Interviewer: A histidine sits in a loop of the target, with several antibody side chains gathered around it. What are the molecules?

The target is from Leucine-rich repeat-containing protein 6: MVRITEDMVRKRSEHNEMQISTLEEISLHQQDIERLEYLDKWCRDLKILYLQSNLIPKIENVGRLKKLEYINLALNNVEKIENLEGCESLKKLDLTVNFVGELTSVESLKGLYNFREL

The starting antibody Fv is: VH: QVQLQESGPGLVKPSETLSLTCTVSGGSISNHYLSWIRQPPGKGLEWIGYIFEERFPVYNPSLKSRVTISVDTAKNQFSLNLNSVTAADTAVYYCARDNLKRGRSGRYTYVMSVWGQGTPVTVSS VL: DIVMTQSPLSLPVTPGEPASMSCRSSQSLVNRLGENFLDWYLQKPGQSPQLLIYLASNRASGVSDRFSGSGSGTNFTLKISRVEAEDVGVYYCMQHRQEPRTFGPGTKVDIK

Predicted starting complex, target first:
Amino acid sequence: MVRITEDMVRKRSEHNEMQISTLEEISLHQQDIERLEYLDKWCRDLKILYLQSNLIPKIENVGRLKKLEYINLALNNVEKIENLEGCESLKKLDLTVNFVGELTSVESLKGLYNFREL
Amino acid sequence: QVQLQESGPGLVKPSETLSLTCTVSGGSISNHYLSWIRQPPGKGLEWIGYIFEERFPVYNPSLKSRVTISVDTAKNQFSLNLNSVTAADTAVYYCARDNLKRGRSGRYTYVMSVWGQGTPVTVSS
Amino acid sequence: DIVMTQSPLSLPVTPGEPASMSCRSSQSLVNRLGENFLDWYLQKPGQSPQLLIYLASNRASGVSDRFSGSGSGTNFTLKISRVEAEDVGVYYCMQHRQEPRTFGPGTKVDIK
């Protein structure tokens, strides 16, 4: 199982010797990632997160990313729009070519004042 | 029918910057990987790098210190800058766009399927 | 970097006969779903490369069914069931399993 690691984050952000806690943007595309995790602990200042072309089945572990404005999860295995209530700054979510089947799954986007684009 | 066309000067002096533009017609550059590739005379193909949505360019380590790829979404164009050129940078330069293709797993994958016609660049005094 | 090799580098062919060429990678190109990130391109004389086969075994749109791709992991084969004069050119494999994307050195197909 391919998991997100601190080394992966440092390498992809070119922050090999720097604090990743202040990172605002990162692309972790096509890393065979199977679970969305750890970024809410390591990278709380994230505003932009690209995760396209991974194997992520569930949106989770993102609620502490209070500054997150854009997340790209295109070409993953996500089935449900959920667990986004805590992403208070979220403006855009890309789920192109996933498995989202029910419109009621968008309820986790209710109350997101700044959300403008799905 | 998406079409890509490279443009820029065919002759560049050593130590100067090579600048090329790829114009995309009949389709979008948004949500696509946009690549530059080159081919020295009589040699094989070398991937220079790509970019996605104006962000996060990735460059071939062999060129990383000298190359910049950028996007102009308003003009539906993307560009290559290669600094401090030498005769070794003489090549035909191609731009390319990834398209989504369905594999045998049923999953869509980005595949570098649309190429420009290529533009020859000579680096010479 | 993933190093790609191709064999043979030069392949003289007779029209009407089958042809076969191979491509090998220094690392596995298959993901956990069994998809192989290996594409084949043909560059005809004086032209830009064109996609023939994507993801090891899928023919690109408009490509003759005389072309077939096979293989998995680190070893891949392109076959032409009946060579035609228009098949002359250089055949490149390319991996996009990881960055940087890398091409093989090419197999030059010429008529005998």
């Amino acid at each position: 199982m391919v998991r997100i690691t601190e080394d992966m984050v440092r390498k992809r952000s070119e922050h090999n010797e720097m604090q990743i806690s202040t990172l605002e943007e990162i692309s972790l595309h096509q890393q065979d990632i199977e679970r969305l995790e750890y970024l809410d602990k390591w990278c709380r200042d994230l505003k932009i997160l690209y995760l396209q072309s991974n194997l992520i089945p569930k949106i989770e572990n993102v609620g502490r990313l209070k500054k997150l404005e854009y997340i790209n999860l295109a070409l993953n295995n996500v089935e449900k729009i959920e667990n986004l209530e805590g992403c208070e700054s979220l403006k855009k979510l890309d789920l192109t070519v996933n498995f989202v089947g029910e419109l009621t799954s968008v309820e986790s986007l209710k109350g997101l004042y700044n959300f403008r684009e799905l | 029918q998406v079409q890509l066309q490279e443009s820029g000067p065919g002759l560049v002096k050593p130590s100067e910057t090579l600048s090329l533009t790829c114009t995309v017609s009949g389709g979008s550059i948004s949500n696509h990987y946009l690549s530059w590739i080159r081919q020295p005379p009589g040699k094989g193909l070398e991937w220079i790098g790509y970019i996605f949505e104006e962000r996060f360019p990735v460059y071939n380590p062999s060129l990383k210190s000298r190359v910049t790829i950028s996007v102009d979404t308003a003009k539906n164009q993307f560009s290559l800058n290669l600094n401090s050129v030498t005769a070794a940078d003489t090549a035909v330069y191609y731009c390319a766009r990834d398209n989504l293709k369905r594999g045998r797993s049923g999953r869509y994958t980005y595949v570098m399927s649309v190429w420009g016609q290529g533009t020859p660049v000579t680096v010479s005094s | 970097d993933i190093v790609m090799t191709q064999s043979p580098l030069s392949l003289p062919v007779t029209p009407g006969e089958p042809a076969s060429m191979s491509c090998r990678s220094s690392q596995s190109l298959v993901n956990r779903l069994g998809e192989n990130f290996l594409d084949w391109y043909l560059q005809k004389p004086g032209q830009s490369p064109q996609l023939l086969i994507y993801l090891a075994s899928n023919r690109a749109s408009g490509v003759s069914d005389r072309f077939s791709g096979s293989g998995s992991g680190t070893n891949f084969t392109l076959k032409i069931s009946r060579v035609e004069a228009e098949d002359v050119g250089v055949y490149y494999c390319m991996q996009h399993r990881q960055e940087p994307r890398t091409f093989g050195p090419g197999t030059k197909v010429d008529i005998k």

Designer: That histidine is target H29, with numbering running sequentially along each chain rather than by an antibody scheme. Every structure and binding effect here is a computational judgment from a predicted interface, not a measurement. The best design so far serves as the template for each mutant.

Interviewer: What happens with heavy-chain R55Y and R107N?

Designer: Predicted affinity is far lower. In the template, R55 in CDR-H2 forms a salt bridge with target E25, and R107 in CDR-H3 hydrogen-bonds to target N77 and the backbone of N54 and L75. The mutant cannot be placed reliably, and the mutations' effects are inseparable.

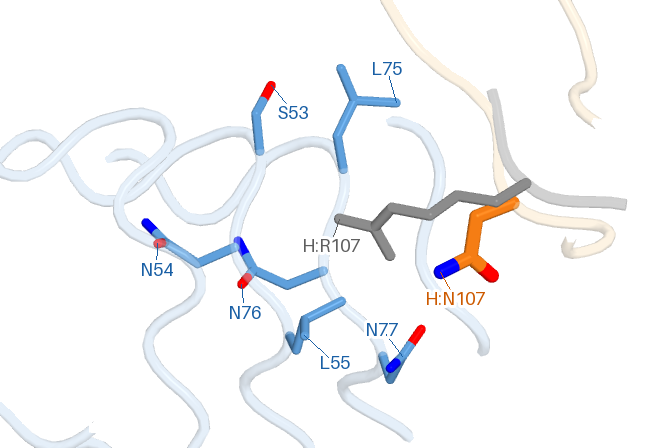
Heavy-chain R107N near target N54, L75 and N77, with the old side chain gray, the new orange and the target blue. Only one of the repeated predictions is pictured each time, with dashes for its possible hydrogen bonds; the description keeps to bonds found in a majority of the models.

Interviewer: And heavy-chain E53Y with light-chain R97Q?

Designer: The calculation strongly disfavors them. E53 hydrogen-bonds to target Y50 and Y70, while R97 in CDR-L3 pairs with target D32. Removing either charge might matter, but no dependable pose emerges to show which.

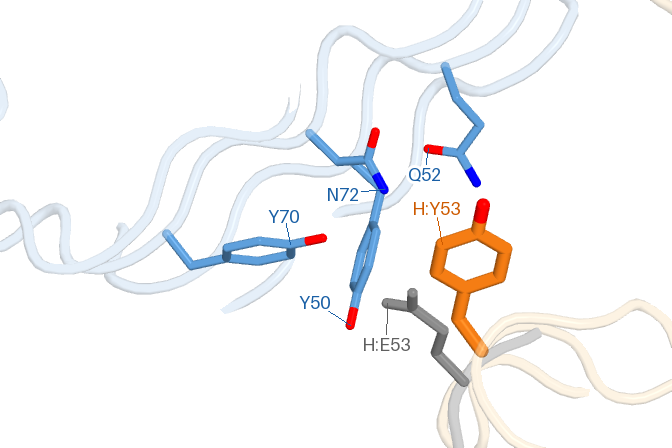
Heavy-chain E53Y near target Y50 and Y70.

Interviewer: What about heavy-chain R107E alone?

Designer: Predicted affinity is much lower, and the pose is uncertain. Glutamate cannot donate hydrogen bonds as arginine does, which probably costs the links to the target backbone.

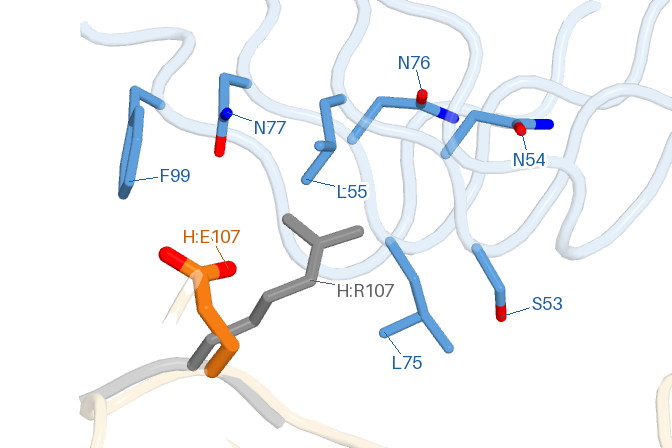
Heavy-chain R107E near target N54, L75 and N77.

Interviewer: How does heavy-chain F52W fare?

Designer: It is heavily disfavored by the calculation. F52 in CDR-H2 rests against target Y50 and Q52. Tryptophan may be too bulky there, though no trustworthy pose confirms that.

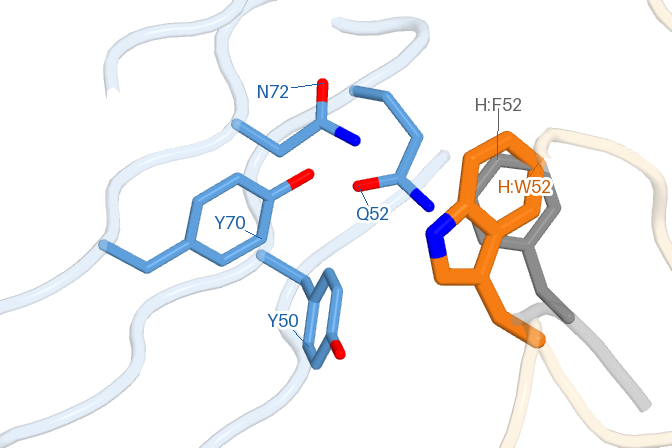
Heavy-chain F52W near target Y50 and Q52.

Interviewer: Suppose heavy-chain R107E comes with Y110F?

Designer: Predicted affinity is far lower, with no settled pose. Y110 in CDR-H3 lies against target L75. Since R107E is so costly alone, this says little about losing the tyrosine's hydroxyl.

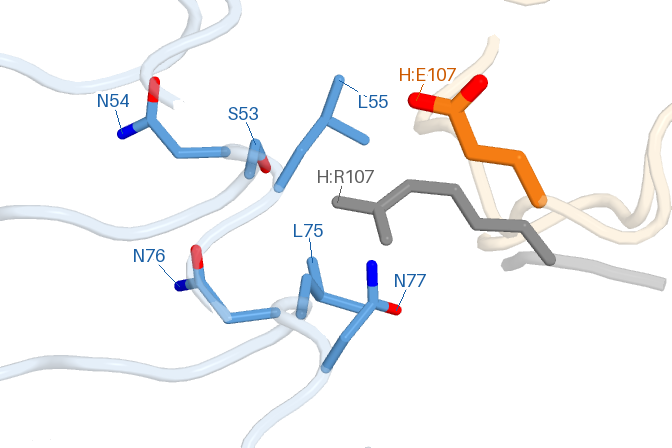
Heavy-chain R107E near target N54, L75 and N77.

Interviewer: What does heavy-chain L100F do?

Designer: The calculation favors it, and it becomes the template. In CDR-H3, leucine touches only target L75, whereas phenylalanine also reaches T96 and V97, plausibly covering more of this largely nonpolar patch. Heavy-chain N31 gains hydrogen bonds to target N72 and D94, although light-chain R97 loses its backbone bond to target Q30.

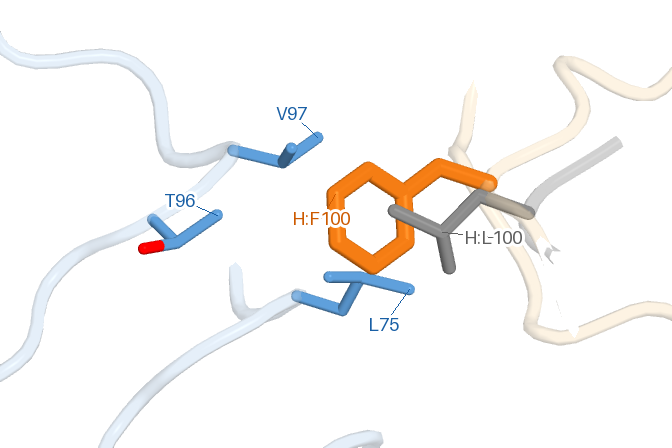
Heavy-chain L100F near target L75, T96 and V97.

Interviewer: And heavy-chain R55M with light-chain L33A?

Designer: Predicted affinity is higher, so both carry forward. Methionine gives up the salt bridge to target E25 but still lies against target Y50, suggesting the charge is dispensable. Light-chain position 33 only grazes target L55, before and after. Light-chain R32 gains a backbone hydrogen bond to target D32, but neither mutation can take sole credit.

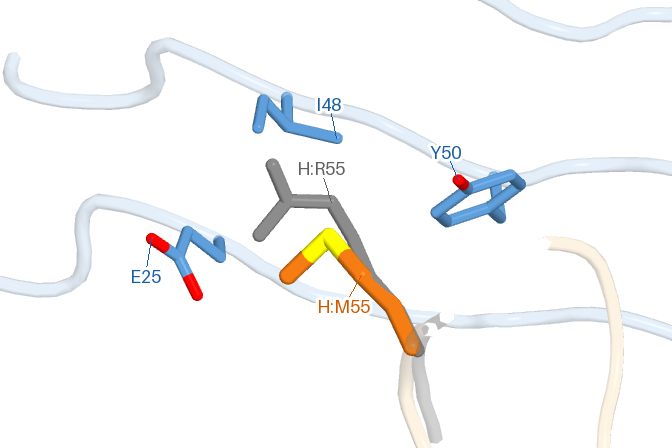
Heavy-chain R55M near target E25, I48 and Y50.

Interviewer: What about heavy-chain Y110E?

Designer: It is strongly disfavored by the calculation. The tyrosine now covers target Q52, S53 and L75, while glutamate holds no lasting contact. Heavy-chain F100 also loses target T96, so the ring probably supports neighboring packing too.

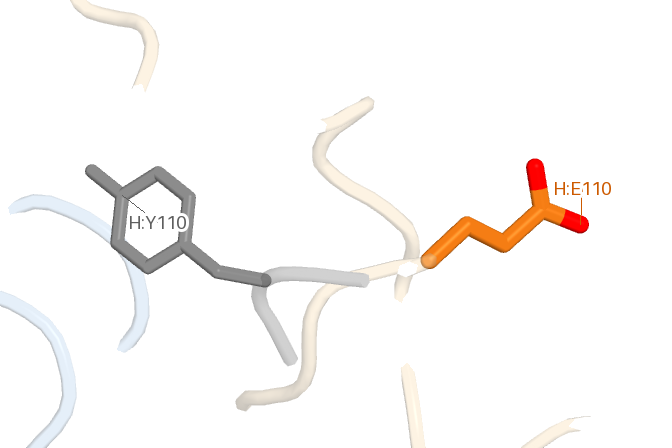
Heavy-chain Y110E, with the old binder overlaid on the new pose and no target residue near enough to draw.

Interviewer: How about heavy-chain Y33H and F52N together?

Designer: Predicted affinity is much lower. Y33 in CDR-H1 leans on target H29 and hydrogen-bonds to it and to target Q52, which F52 also touches. Smaller, polar replacements may leave this surface poorly covered, but the mutant has no reliable pose.

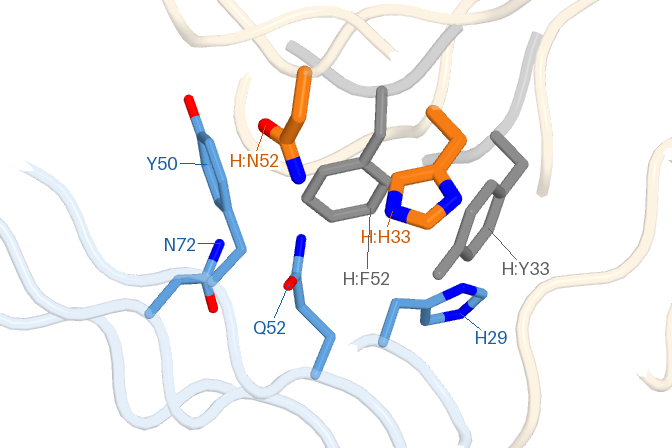
Heavy-chain Y33H and F52N near target H29, Y50 and Q52.

Interviewer: And heavy-chain Y33T with M55W?

Designer: The calculation strongly disfavors the pair. Threonine removes the ring beside target H29, and tryptophan adds bulk where methionine meets target Y50. The placement is too uncertain to blame either.

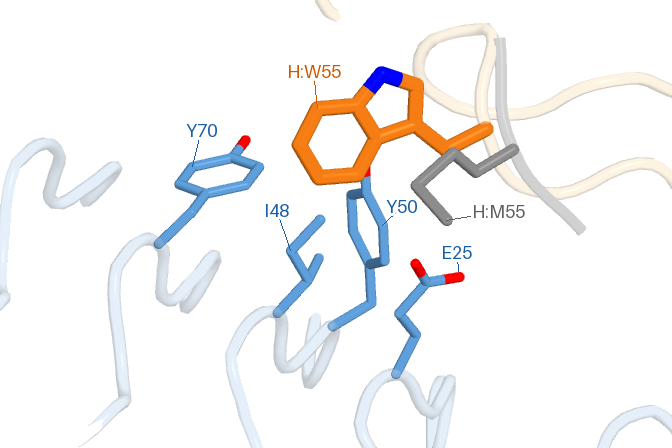
Heavy-chain M55W, overlaid on the earlier design's pose, near target E25, I48 and Y50.

Interviewer: What does heavy-chain Y33N do by itself?

Designer: Predicted affinity is far lower. Asparagine keeps no stable contact with target H29 or Q52. It can hydrogen-bond, but apparently lacks the tyrosine's reach and flat surface.

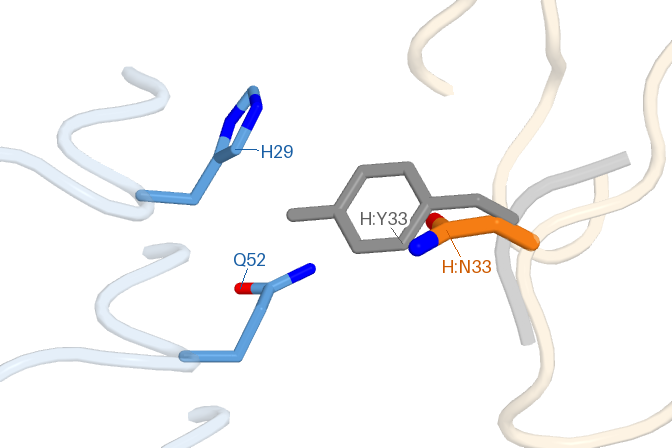
Heavy-chain Y33N near target H29 and Q52.

Interviewer: What of heavy-chain F56I with R107E?

Designer: They are disfavored by the calculation. F56 in CDR-H2 sits against target H15 and E25, whereas isoleucine merely brushes E25. R107 contacts target L55 and hydrogen-bonds to N77, while glutamate hardly reaches either. Both losses may contribute.

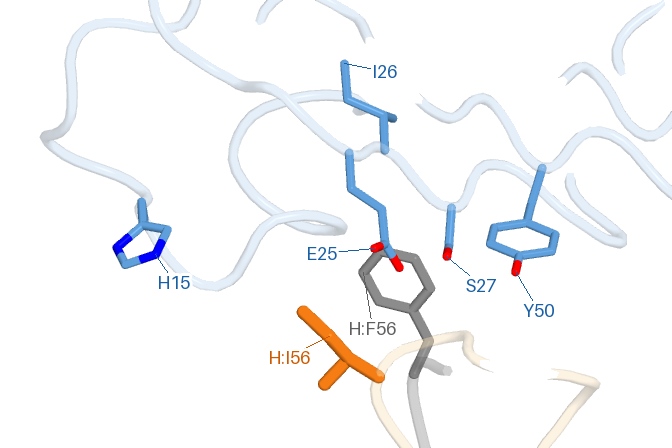
Heavy-chain F56I near target H15 and E25.

Interviewer: And heavy-chain Y33F with light-chain F37L?

Designer: Predicted affinity is higher, making this the template. F33 loses the tyrosine's hydrogen bonds but presses against target H29 and Q52, and heavy-chain Y50 now hydrogen-bonds to that histidine. The six-membered ring therefore seems more important than its hydroxyl. In CDR-L1, L37 largely gives up the phenylalanine's contact with target Q30, while light-chain R32 gains packing against target E34 and L55. Which mutation drives the gain is unresolved.

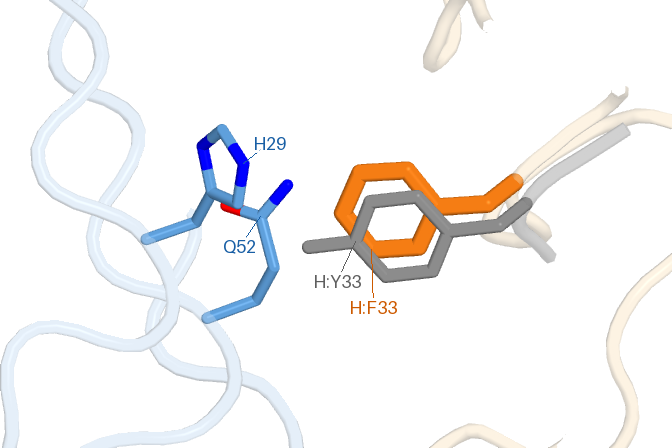
Heavy-chain Y33F near target H29 and Q52.

Interviewer: What happens with light-chain E99D?

Designer: Predicted affinity is essentially unchanged, and the template stays. The shorter acid in CDR-L3 loses the hydrogen bond to target H29. That bond may be minor, or offset by new packing from heavy-chain Y50 and M55.

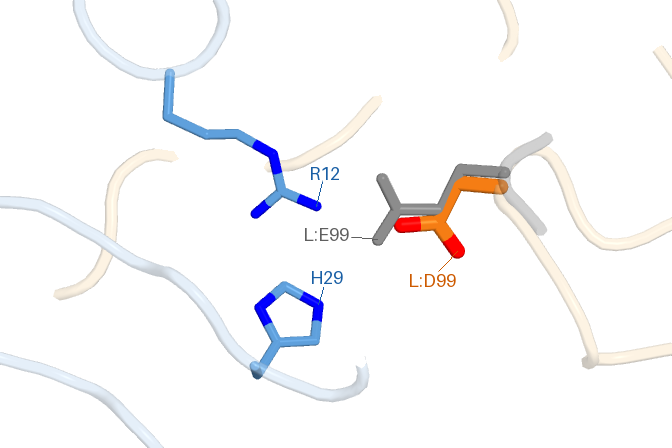
Light-chain E99D near target R12 and H29.

Interviewer: How do heavy-chain F52Y and E53W fare?

Designer: The calculation disfavors them. Y52 keeps its packing and adds a hydrogen bond to target N72. W53 removes a negative charge near target D94, but loses the bond to target Y70 and scarcely meets target Y50. Those losses may outweigh the gains, though neither mutation is isolated.

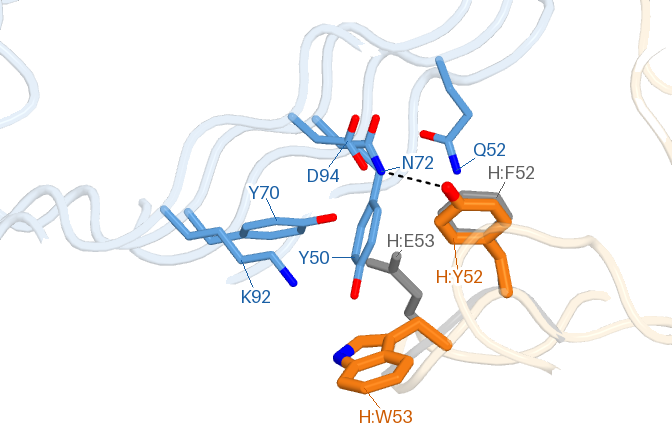
Heavy-chain F52Y and E53W near target Y50, Y70, N72 and D94.

Interviewer: And heavy-chain Y50Q with light-chain R32Y?

Designer: Predicted affinity is far lower, with no credible pose. Heavy-chain Y50 hydrogen-bonds to target H29. R32 in CDR-L1 lies against target D32 and L55 and forms a salt bridge with E34, which tyrosine cannot do. Either change could be responsible.

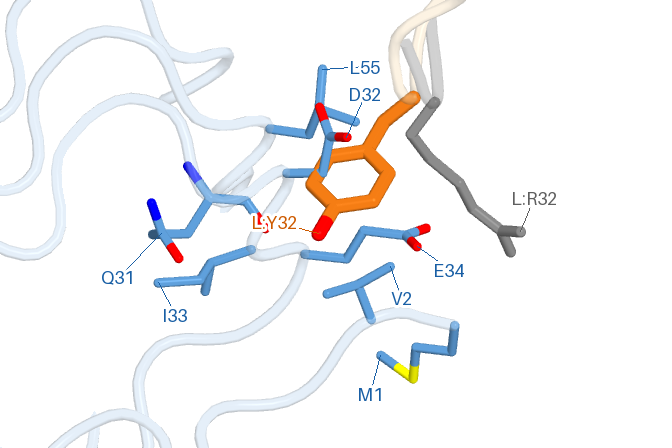
Light-chain R32Y, overlaid on the earlier design's pose, near target D32, E34 and L55.

Interviewer: Which design comes out best overall?

Designer: The one carrying heavy-chain Y33F, R55M and L100F with light-chain L33A and F37L. Its predicted affinity is far higher than the starting design's, and its interface is modelled with confidence.

Its sequence is: VH: QVQLQESGPGLVKPSETLSLTCTVSGGSISNHFLSWIRQPPGKGLEWIGYIFEEMFPVYNPSLKSRVTISVDTAKNQFSLNLNSVTAADTAVYYCARDNFKRGRSGRYTYVMSVWGQGTPVTVSS VL: DIVMTQSPLSLPVTPGEPASMSCRSSQSLVNRAGENLLDWYLQKPGQSPQLLIYLASNRASGVSDRFSGSGSGTNFTLKISRVEAEDVGVYYCMQHRQEPRTFGPGTKVDIK

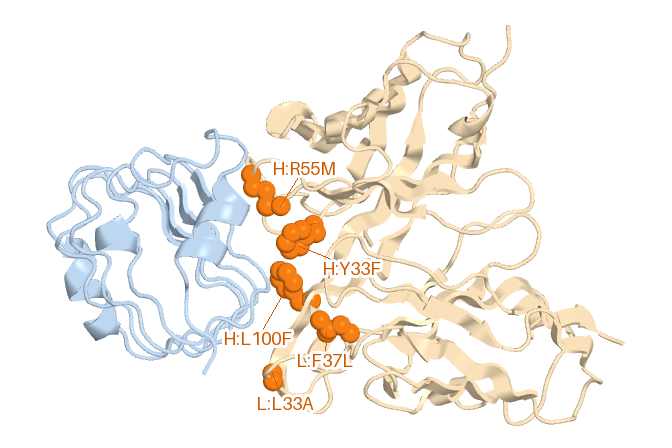
The final complex, with the target pale blue, the binder pale orange and the changed side chains as orange spheres.

Interviewer: So what does this target want from a binder?

Designer: The predictions favor aromatic coverage from the heavy chain: F33 against target H29 and Q52, F52 against target Y50 and Q52, F100 across target L75, T96 and V97, and Y110 over target Q52, S53 and L75. They also favor keeping heavy-chain R107, while uncharged methionine suits heavy-chain 55.

Evidence from paired mutations more tentatively supports retaining heavy-chain Y50, E53 and F56, along with light-chain R32 and R97 facing the target's acidic E34 and D32. Light-chain 99 accepts either acid.

The calculations argue against small polar residues at heavy-chain 33, tryptophan at heavy-chain 52, and glutamate at heavy-chain 107 or 110.